The target is an RmlD_sub_bind domain-containing protein from Strongyloidea.

Target sequence: MTYFNEKGWENINARITLPLTFDLDQPRNLLSKIITYKEIFDLPVSISILPDCFRALLSLMEKRFGGTLNLVNPEPISLYEIVRVYKEIVDPSIDPKPIGTSSERGQTLLATKGNCALDTTLLESLEDIPKSMTSLRANFEKMRQM

Starting antibody Fv, numbered sequentially along each chain: VH: EVKLHQSGAELVNPGASVKISCKAPGYTIRVPYMEWVKQRPGHGLEWIGEINTKKGTGNYNEKFKDKATFTADTSSNTAYMQLSSLTSDDSAVYYCAKGFALYWGQGTTVTVSS VL: DIELTQSPSSMYASLGERVTITCKASQDISLDLNWFQQKPGKSPKTLIYHALGLEDGVPSRFSGSGSGQDYSLIISSLEFEDMGIYYCLQNYDLTYTFGGGTKLELK

Predicted structure:
Amino acid sequence: MTYFNEKGWENINARITLPLTFDLDQPRNLLSKIITYKEIFDLPVSISILPDCFRALLSLMEKRFGGTLNLVNPEPISLYEIVRVYKEIVDPSIDPKPIGTSSERGQTLLATKGNCALDTTLLESLEDIPKSMTSLRANFEKMRQM
Amino acid sequence: EVKLHQSGAELVNPGASVKISCKAPGYTIRVPYMEWVKQRPGHGLEWIGEINTKKGTGNYNEKFKDKATFTADTSSNTAYMQLSSLTSDDSAVYYCAKGFALYWGQGTTVTVSS
Amino acid sequence: DIELTQSPSSMYASLGERVTITCKASQDISLDLNWFQQKPGKSPKTLIYHALGLEDGVPSRFSGSGSGQDYSLIISSLEFEDMGIYYCLQNYDLTYTFGGGTKLELK
Repeated sequence: MTYFNEKGWENINARITLPLTFDLDQPRNLLSKIITYKEIFDLPVSISILPDCFRALLSLMEKRFGGTLNLVNPEPISLYEIVRVYKEIVDPSIDPKPIGTSSERGQTLLATKGNCALDTTLLESLEDIPKSMTSLRANFEKMRQM
Repeated sequence: EVKLHQSGAELVNPGASVKISCKAPGYTIRVPYMEWVKQRPGHGLEWIGEINTKKGTGNYNEKFKDKATFTADTSSNTAYMQLSSLTSDDSAVYYCAKGFALYWGQGTTVTVSS
Repeated sequence: DIELTQSPSSMYASLGERVTITCKASQDISLDLNWFQQKPGKSPKTLIYHALGLEDGVPSRFSGSGSGQDYSLIISSLEFEDMGIYYCLQNYDLTYTFGGGTKLELK
């Protein structure tokens, strides 16, 4: 299907979820909070790793893309998995525990929220955005070396 | 387990200032914030603000920006809150907290004499 | 500022009873809600963090639930030492806010 609409080439509606940065000096940054928690929910969800998402957005603007897309890193990841990889690479002294989806607490959250995974097919067709785990490991390695 | 130790109770005159300390035991520097909370009977709990103890920069609840001043001494793992121009409305129990209000100090009672 | 509305403001319950306390936020706070208990003359003691996490040393009869704007603290079987005041707190916004508290008393 072909779309010819020059009016839409200058407008981008980007859907972002669970924005993540790697600056622990930002007190309301998601990462800053979850690395302090001993129990963390283990449900894969879409996330927006902001350095990757902003780079992709700038590239889309240069290409004059117009339209709506999900601006999230491909492949959902849980908050528990994020903290587990943070422990592995950055701070082995923490001891995070998962709240699994099979647990009573996890089932209560699933009953109210459901799975929050967004389709990334369009974004991946247009941009070279890294998968969530790939980007996390690279950024955590930078944090370790600082 | 993080145990926060606050300075002792204060009895002060109106118009004076008071400085409350909060000492954290050795903790990781990865998340350097210390938070401050006011509690009065009948007025509930109010977040005063927080300080980045490594940078010395604070975020203040607008209600308290002209009342409270945060400082920190990283060498002693101690944060401070100074309350100025004290009135009877400042009589309260003041808590420090850490870990995004996960761990709490024992509280410091400030009484402003009438 | 995000308003937190706790219900009820006070209640009486019997030993062994299941107790539920609710906290409603004025907007979605994405699980950034803690529950703490305060006994007379004592400092706050965190029970639940991030809506669902159980703090070390807190009995397993305590649990949290909810998402979005609606959260609950549950005590599955009330014990004598559970008397006190329970508060919710949101740390989602730059400015933290607290619920008004729920005083829990034995019948």

All structures and binding effects described here are computed predictions rather than experimental measurements.

## Variant 1

VH I29S comes with VL L52I and L54Y. VH I29 has no steady target contact. VL L52 lies against target L109 and makes a backbone hydrogen bond to target R105, while the VL L54 backbone bonds to target E39.

The combination is computed to be unfavorable, so the starting design remains the running best. VL I52 touches target F41 and L109, and VL Y54 rests on target R105, but both backbone bonds disappear. New contacts elsewhere apparently do not compensate.

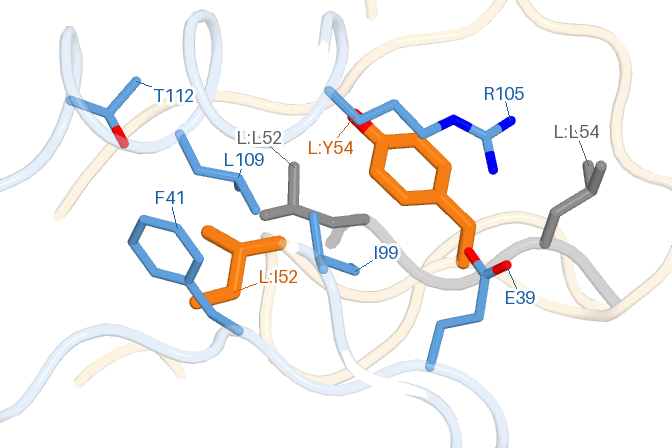
VL L52I and L54Y near target E39, F41, R105 and L109, with old side chains gray, new ones orange and target residues blue. In every panel, a dashed line is a polar contact in that particular model; a bond that most other predictions lack is treated as absent in the text.

## Variant 2

VH Y103F removes the hydroxyl from a CDR-H3 tyrosine that grazes target K38. The modelled interface is essentially unchanged, and the running best stays. The phenylalanine has no steady target contact, suggesting that this position contributes little.

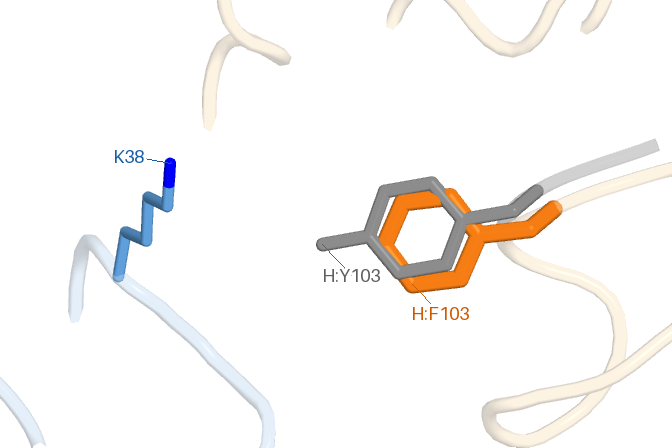
VH Y103F beside target K38.

## Variant 3

VH K54R replaces a CDR-H2 lysine that only just reaches target D25. This is predicted to stabilize the complex and becomes the running best.

The arginine forms a salt bridge with target D25, and VL L94 gains contact with target P27. The charge is the same, so the likely advantage is the reach and geometry of the guanidinium group, which pairs well with a carboxylate.

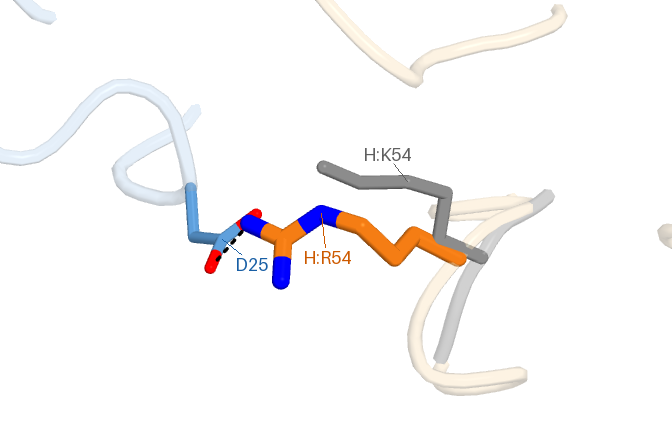
VH K54R beside target D25.

## Variant 4

VH G99Y joins VL H50I and N91W. VH G99 skims target T36, VL H50 lies against target Y37, and the VL N91 backbone bonds to target K33.

The modelled interface deteriorates sharply, and the set is dropped. No reliable pose emerges, so there are no new contacts to read. The large aromatics may crowd the target helix, but no single replacement can be blamed.

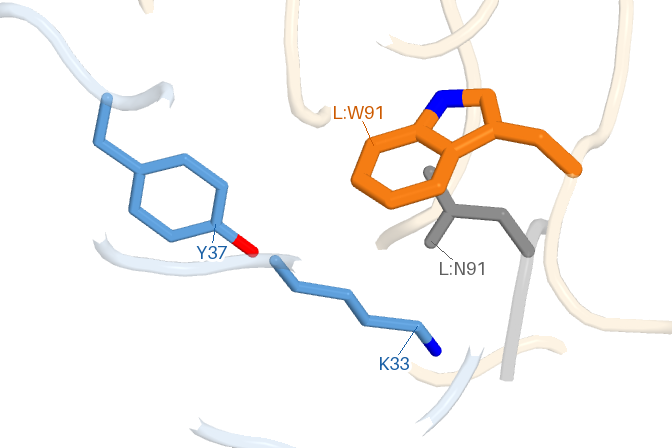
VL N91W with target K33 and Y37.

## Variant 5

VH N52H accompanies VL Y49L and L94P. VH N52 hydrogen-bonds to target D25. VL Y49 contacts target Y37 and E39 and bonds to the target backbone at K38 and E39. VL L94 touches target P27 and bonds through its backbone to target R28.

The variant is computed to be strongly unfavorable and is discarded. Its placement on the target is uncertain. Proline restricts the backbone and lacks an amide hydrogen, which could disturb CDR-L3, although all three replacements alter hydrogen-bonding positions.

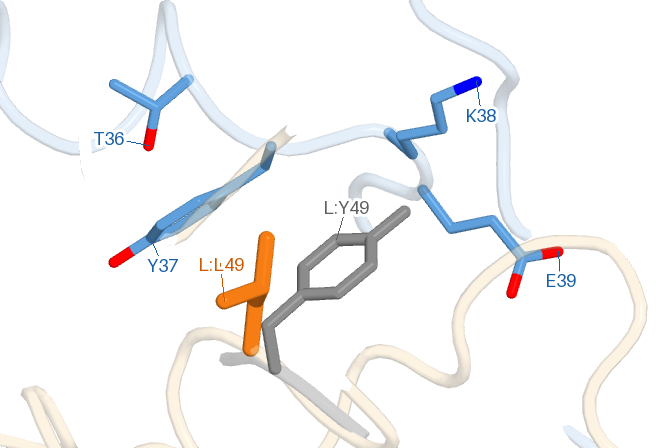
VL Y49L with target T36, Y37, K38 and E39.

## Variant 6

VH R54E reverses the charge paired with target D25. With it come VL G53T, at a glycine close to target E39, I99 and R105, and VL Y92V, at a tyrosine brushing target R28 and K33.

Together they are predicted to destabilize the complex greatly, and none is kept. Both VL positions retain their marginal contacts, but VH E54 has no steady partner, and the salt bridge from VH R30 to target D91 is lost. Repulsion between the glutamate and target D25 is a plausible cause, though it is not tested alone.

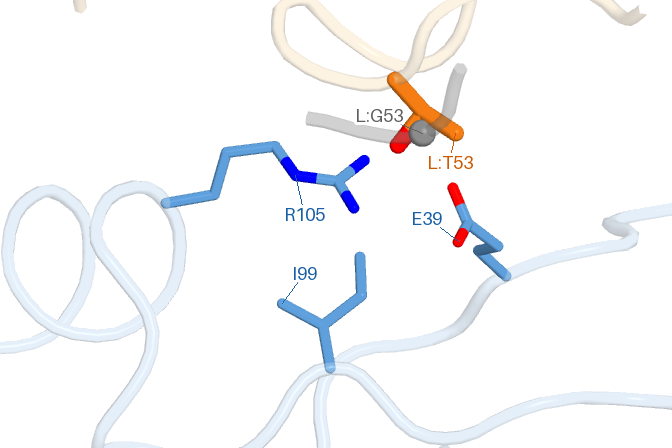
VL G53T near target E39, I99 and R105.

## Variant 7

VH I29S is combined with VL N91A and D93G. In the running best, VH I29 grazes target T36, while the backbones of VL N91 and D93 bond to target K33 and R28, respectively.

The modelled interface deteriorates, and the running best stands. Both backbone bonds survive, but VH R30 loses its salt bridge to target D91 and VL L94 leaves target P27. The original side chains may help by holding their loops in shape.

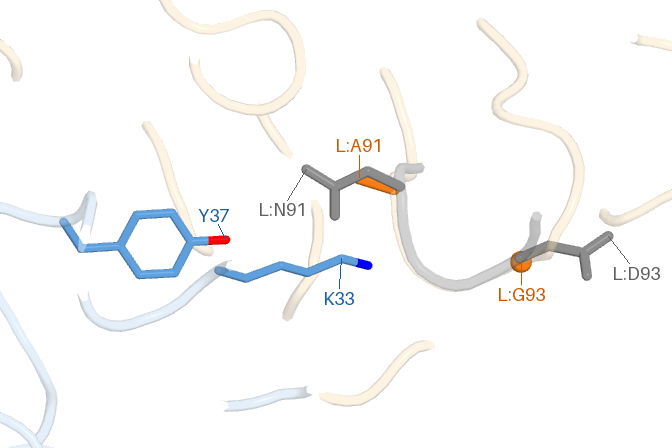
VL N91A and D93G with target K33 and Y37.

## Variant 8

VH R30Y comes with VL D32L and L94I. VH R30 forms a salt bridge with target D91, as VL D32 does with target K33. VL L94 contacts target P27 and R28.

The result is computed to be highly unfavorable and is set aside. Without a trustworthy pose the explanation is tentative, but neither tyrosine nor leucine can supply the charge pairing that is removed.

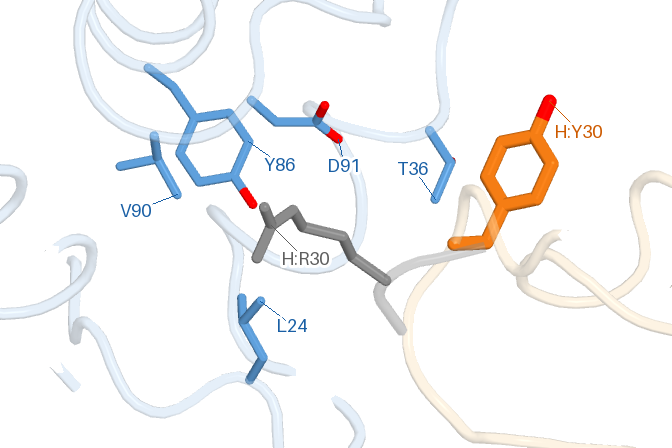
VH R30Y, laid onto the earlier design's pose, near target L24, T36, Y86, V90 and D91.

## Variant 9

VL L54Y now appears alone, at the CDR-L2 leucine whose backbone bonds to target E39. It is predicted to destabilize the complex markedly, so leucine stays.

As in variant 1, the tyrosine lies against target R105 and the backbone bond is lost. VL L31 also loses contact with target L109. Accommodating the ring probably shifts the loop away from its hydrogen-bonding position.

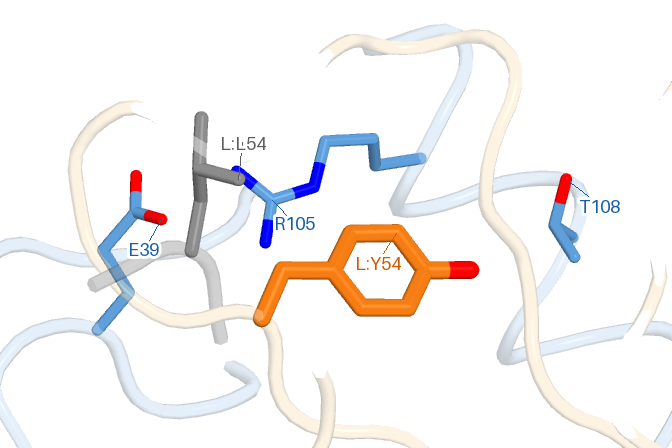
VL L54Y with target E39, R105 and T108.

## Variant 10

VH Y33F changes a CDR-H1 tyrosine that rests on target D25 and P27 and hydrogen-bonds to the D25 backbone. The modelled interface improves, making this the running best.

The phenylalanine covers target D25, Q26 and P27, and VH N52 now bonds to the target D25 backbone, although VL Y49 loses its bond to the target K38 backbone. The ring seems to be what matters, with the hydroxyl dispensable when a neighbour can take over its role.

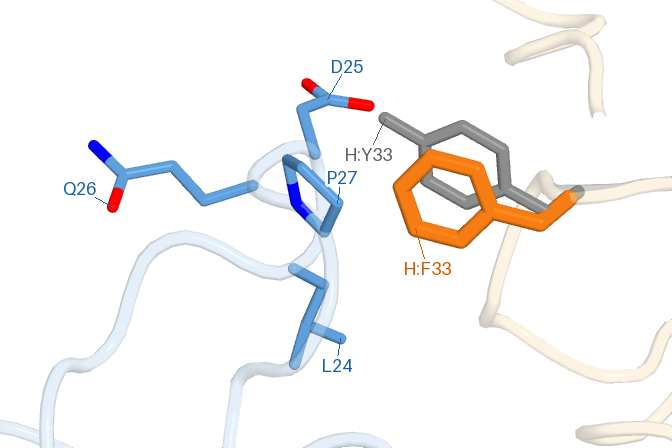
VH Y33F against target L24, D25, Q26 and P27.

## Variant 11

VH G99S joins VL Y49R and L54R. VH G99 skims target T36. Framework residue VL Y49 lies against target Y37 and bonds to the target E39 backbone, while the VL L54 backbone also bonds to target E39.

The set is computed to be favorable, and all three replacements enter the running best. VL R49 gives up the bond to target E39, but contacts target T36 and Y37 and hydrogen-bonds to both the backbone and side chain of T36. VL R54 keeps its backbone bond despite the like charge of nearby target R105, and VH S99 remains marginal. The bonding around target T36 is an attractive explanation, but no variant isolates it.

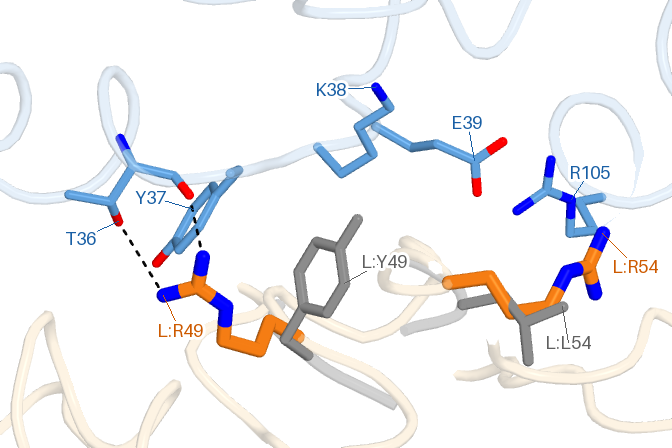
VL Y49R and L54R with target T36, Y37, K38, E39 and R105.

## Variant 12

VL H50Y, E55Y and D93Y introduce three tyrosines. VL H50 rests on target Y37, VL E55 brushes target Y37 and K38, and the VL D93 backbone bonds to target R28.

The modelled interface deteriorates severely, and none is retained. VL Y50 reaches target L79 as well as Y37, VL Y55 meets target K38, and VL Y93 lies on target R28. However, that arginine loses both the backbone bond from VL 93 and its salt bridge with VH E50. Added packing seems a poor exchange for these polar contacts.

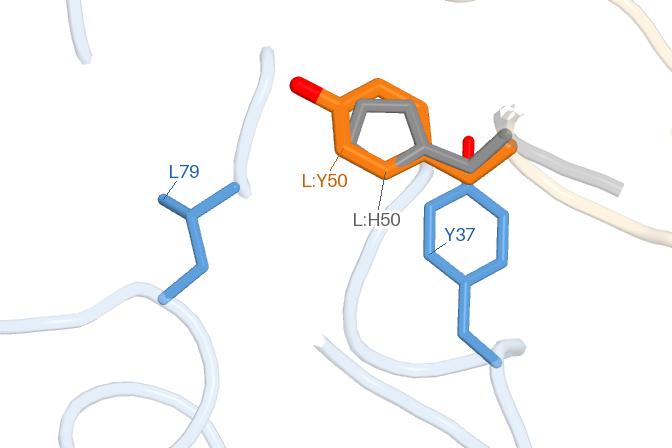
VL H50Y beside target Y37 and L79.

## Variant 13

VL L94A shortens a residue whose backbone bonds to target R28. The replacement is computed to be neutral, and the running best keeps leucine. Alanine makes the same bond, suggesting that the main chain does most of the work here.

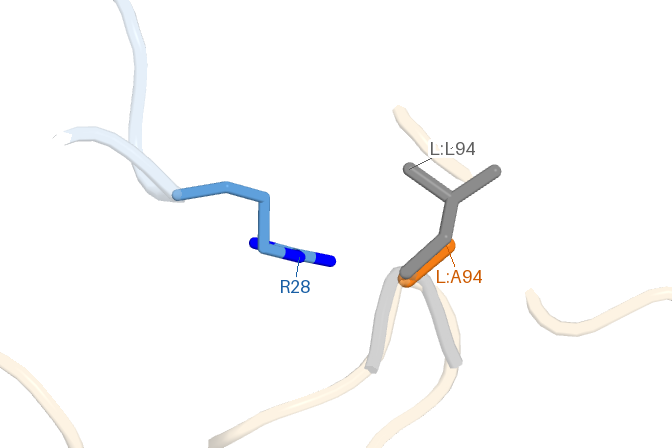
VL L94A beside target R28.

## Variant 14

VL Y96A removes a side chain that both lies against target R28 and hydrogen-bonds to it. Predicted stability hardly changes, and tyrosine stays. Alanine makes only glancing contact with the arginine, so the contacts do not explain why the loss is tolerated.

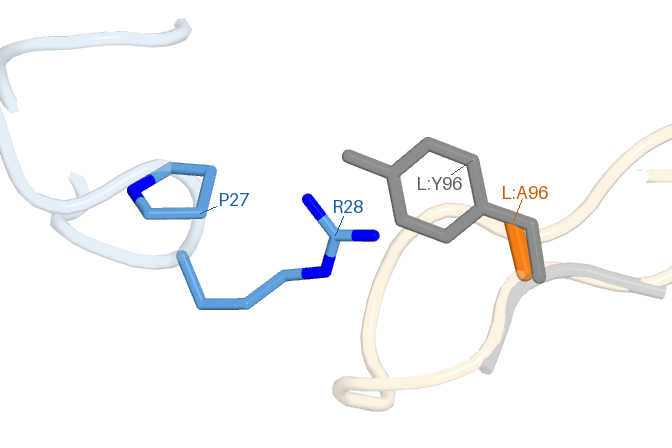
VL Y96A with target P27 and R28.

## Variant 15

VH S99A and L102R come with VL L94N. Both original VH residues graze target T36, and the VL L94 backbone bonds to target R28.

The combination is predicted to destabilize the complex and is dropped. VH A99 settles against target T36, VH R102 bonds to that residue's backbone, and VL N94 touches target P27 and R28. Yet target R28 loses its bond to the VL 94 backbone and its salt bridge with VH E50. As in variant 12, these losses may outweigh the gains.

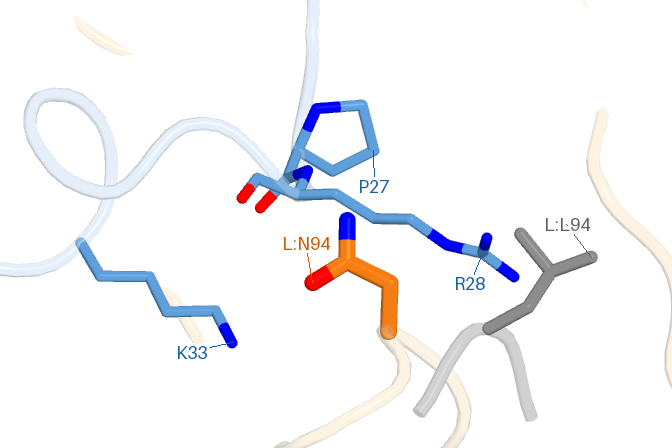
VL L94N with target P27, R28 and K33.

## Variant 16

VH N59Q lengthens a CDR-H2 amide in faint contact with target R28. The modelled interface fares about the same, leaving the running best in place. Glutamine finds no steady partner, consistent with a peripheral position.

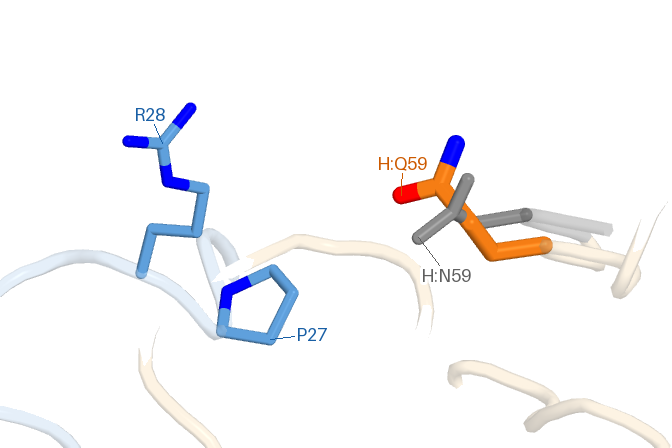
VH N59Q near target P27 and R28.

## Variant 17

VH V31F enlarges a CDR-H1 valine that sits against target S32 and T36. It is computed to be unfavorable, so valine is retained.

The phenylalanine touches target T36 but not S32, and nearby VH F33 loses target Q26. The ring is probably too bulky to sit against the helix without disturbing its neighbours.

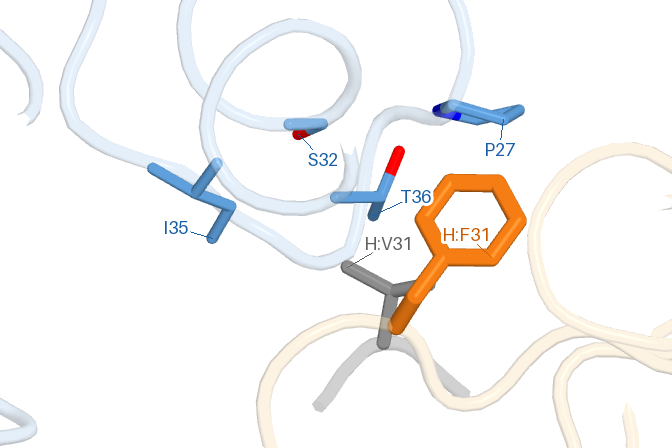
VH V31F with target P27, S32, I35 and T36.

## The resulting design

The overall best is variant 11, carrying VH Y33F, K54R and G99S with VL Y49R and L54R. It is computed to be far more favorable than the starting design, and its interface is predicted with confidence.

Final sequence: VH: EVKLHQSGAELVNPGASVKISCKAPGYTIRVPFMEWVKQRPGHGLEWIGEINTRKGTGNYNEKFKDKATFTADTSSNTAYMQLSSLTSDDSAVYYCAKSFALYWGQGTTVTVSS VL: DIELTQSPSSMYASLGERVTITCKASQDISLDLNWFQQKPGKSPKTLIRHALGREDGVPSRFSGSGSGQDYSLIISSLEFEDMGIYYCLQNYDLTYTFGGGTKLELK

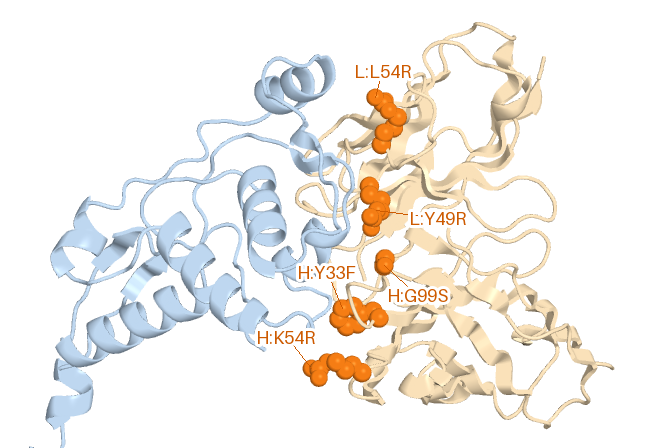
The whole final complex, with the target pale blue, the binder pale orange and side chains that differ from the start as orange spheres.

## What this target wants

The predictions favor complementary charges across the site: VH R54 and K55 for target D25, VH R30 for target D91, VH E50 for target R28, VL D32 for target K33, and VL D56 for target K38. Of these, only the preference for arginine over lysine at VH 54 is tested alone.

For packing, they favor phenylalanine at VH 33 over target D25 to P27, with VH N52 supplying hydrogen bonds, and a compact valine at VH 31. VH F100, never varied, spans target P27 and the helix from S32 to T36. Arginine at VL 49 appears to suit target T36 and Y37, at least alongside its companion replacements.

The models also favor side chains that preserve the backbone bonds from VL 54 to target E39 and from VL 93 and 94 to target R28. Leucine or arginine serves at VL 54, and leucine or alanine at VL 94. VH 59, VH 103 and VL 96 tolerate the replacements tried.

The clearest things to avoid are tyrosine at VL 54 and phenylalanine at VH 31, each predicted to be unfavorable alone. The combined replacements argue, less directly, against an acid facing target D25, proline at VL 94, large aromatics at VH 99 and VL 91, and trading salt bridges for extra packing.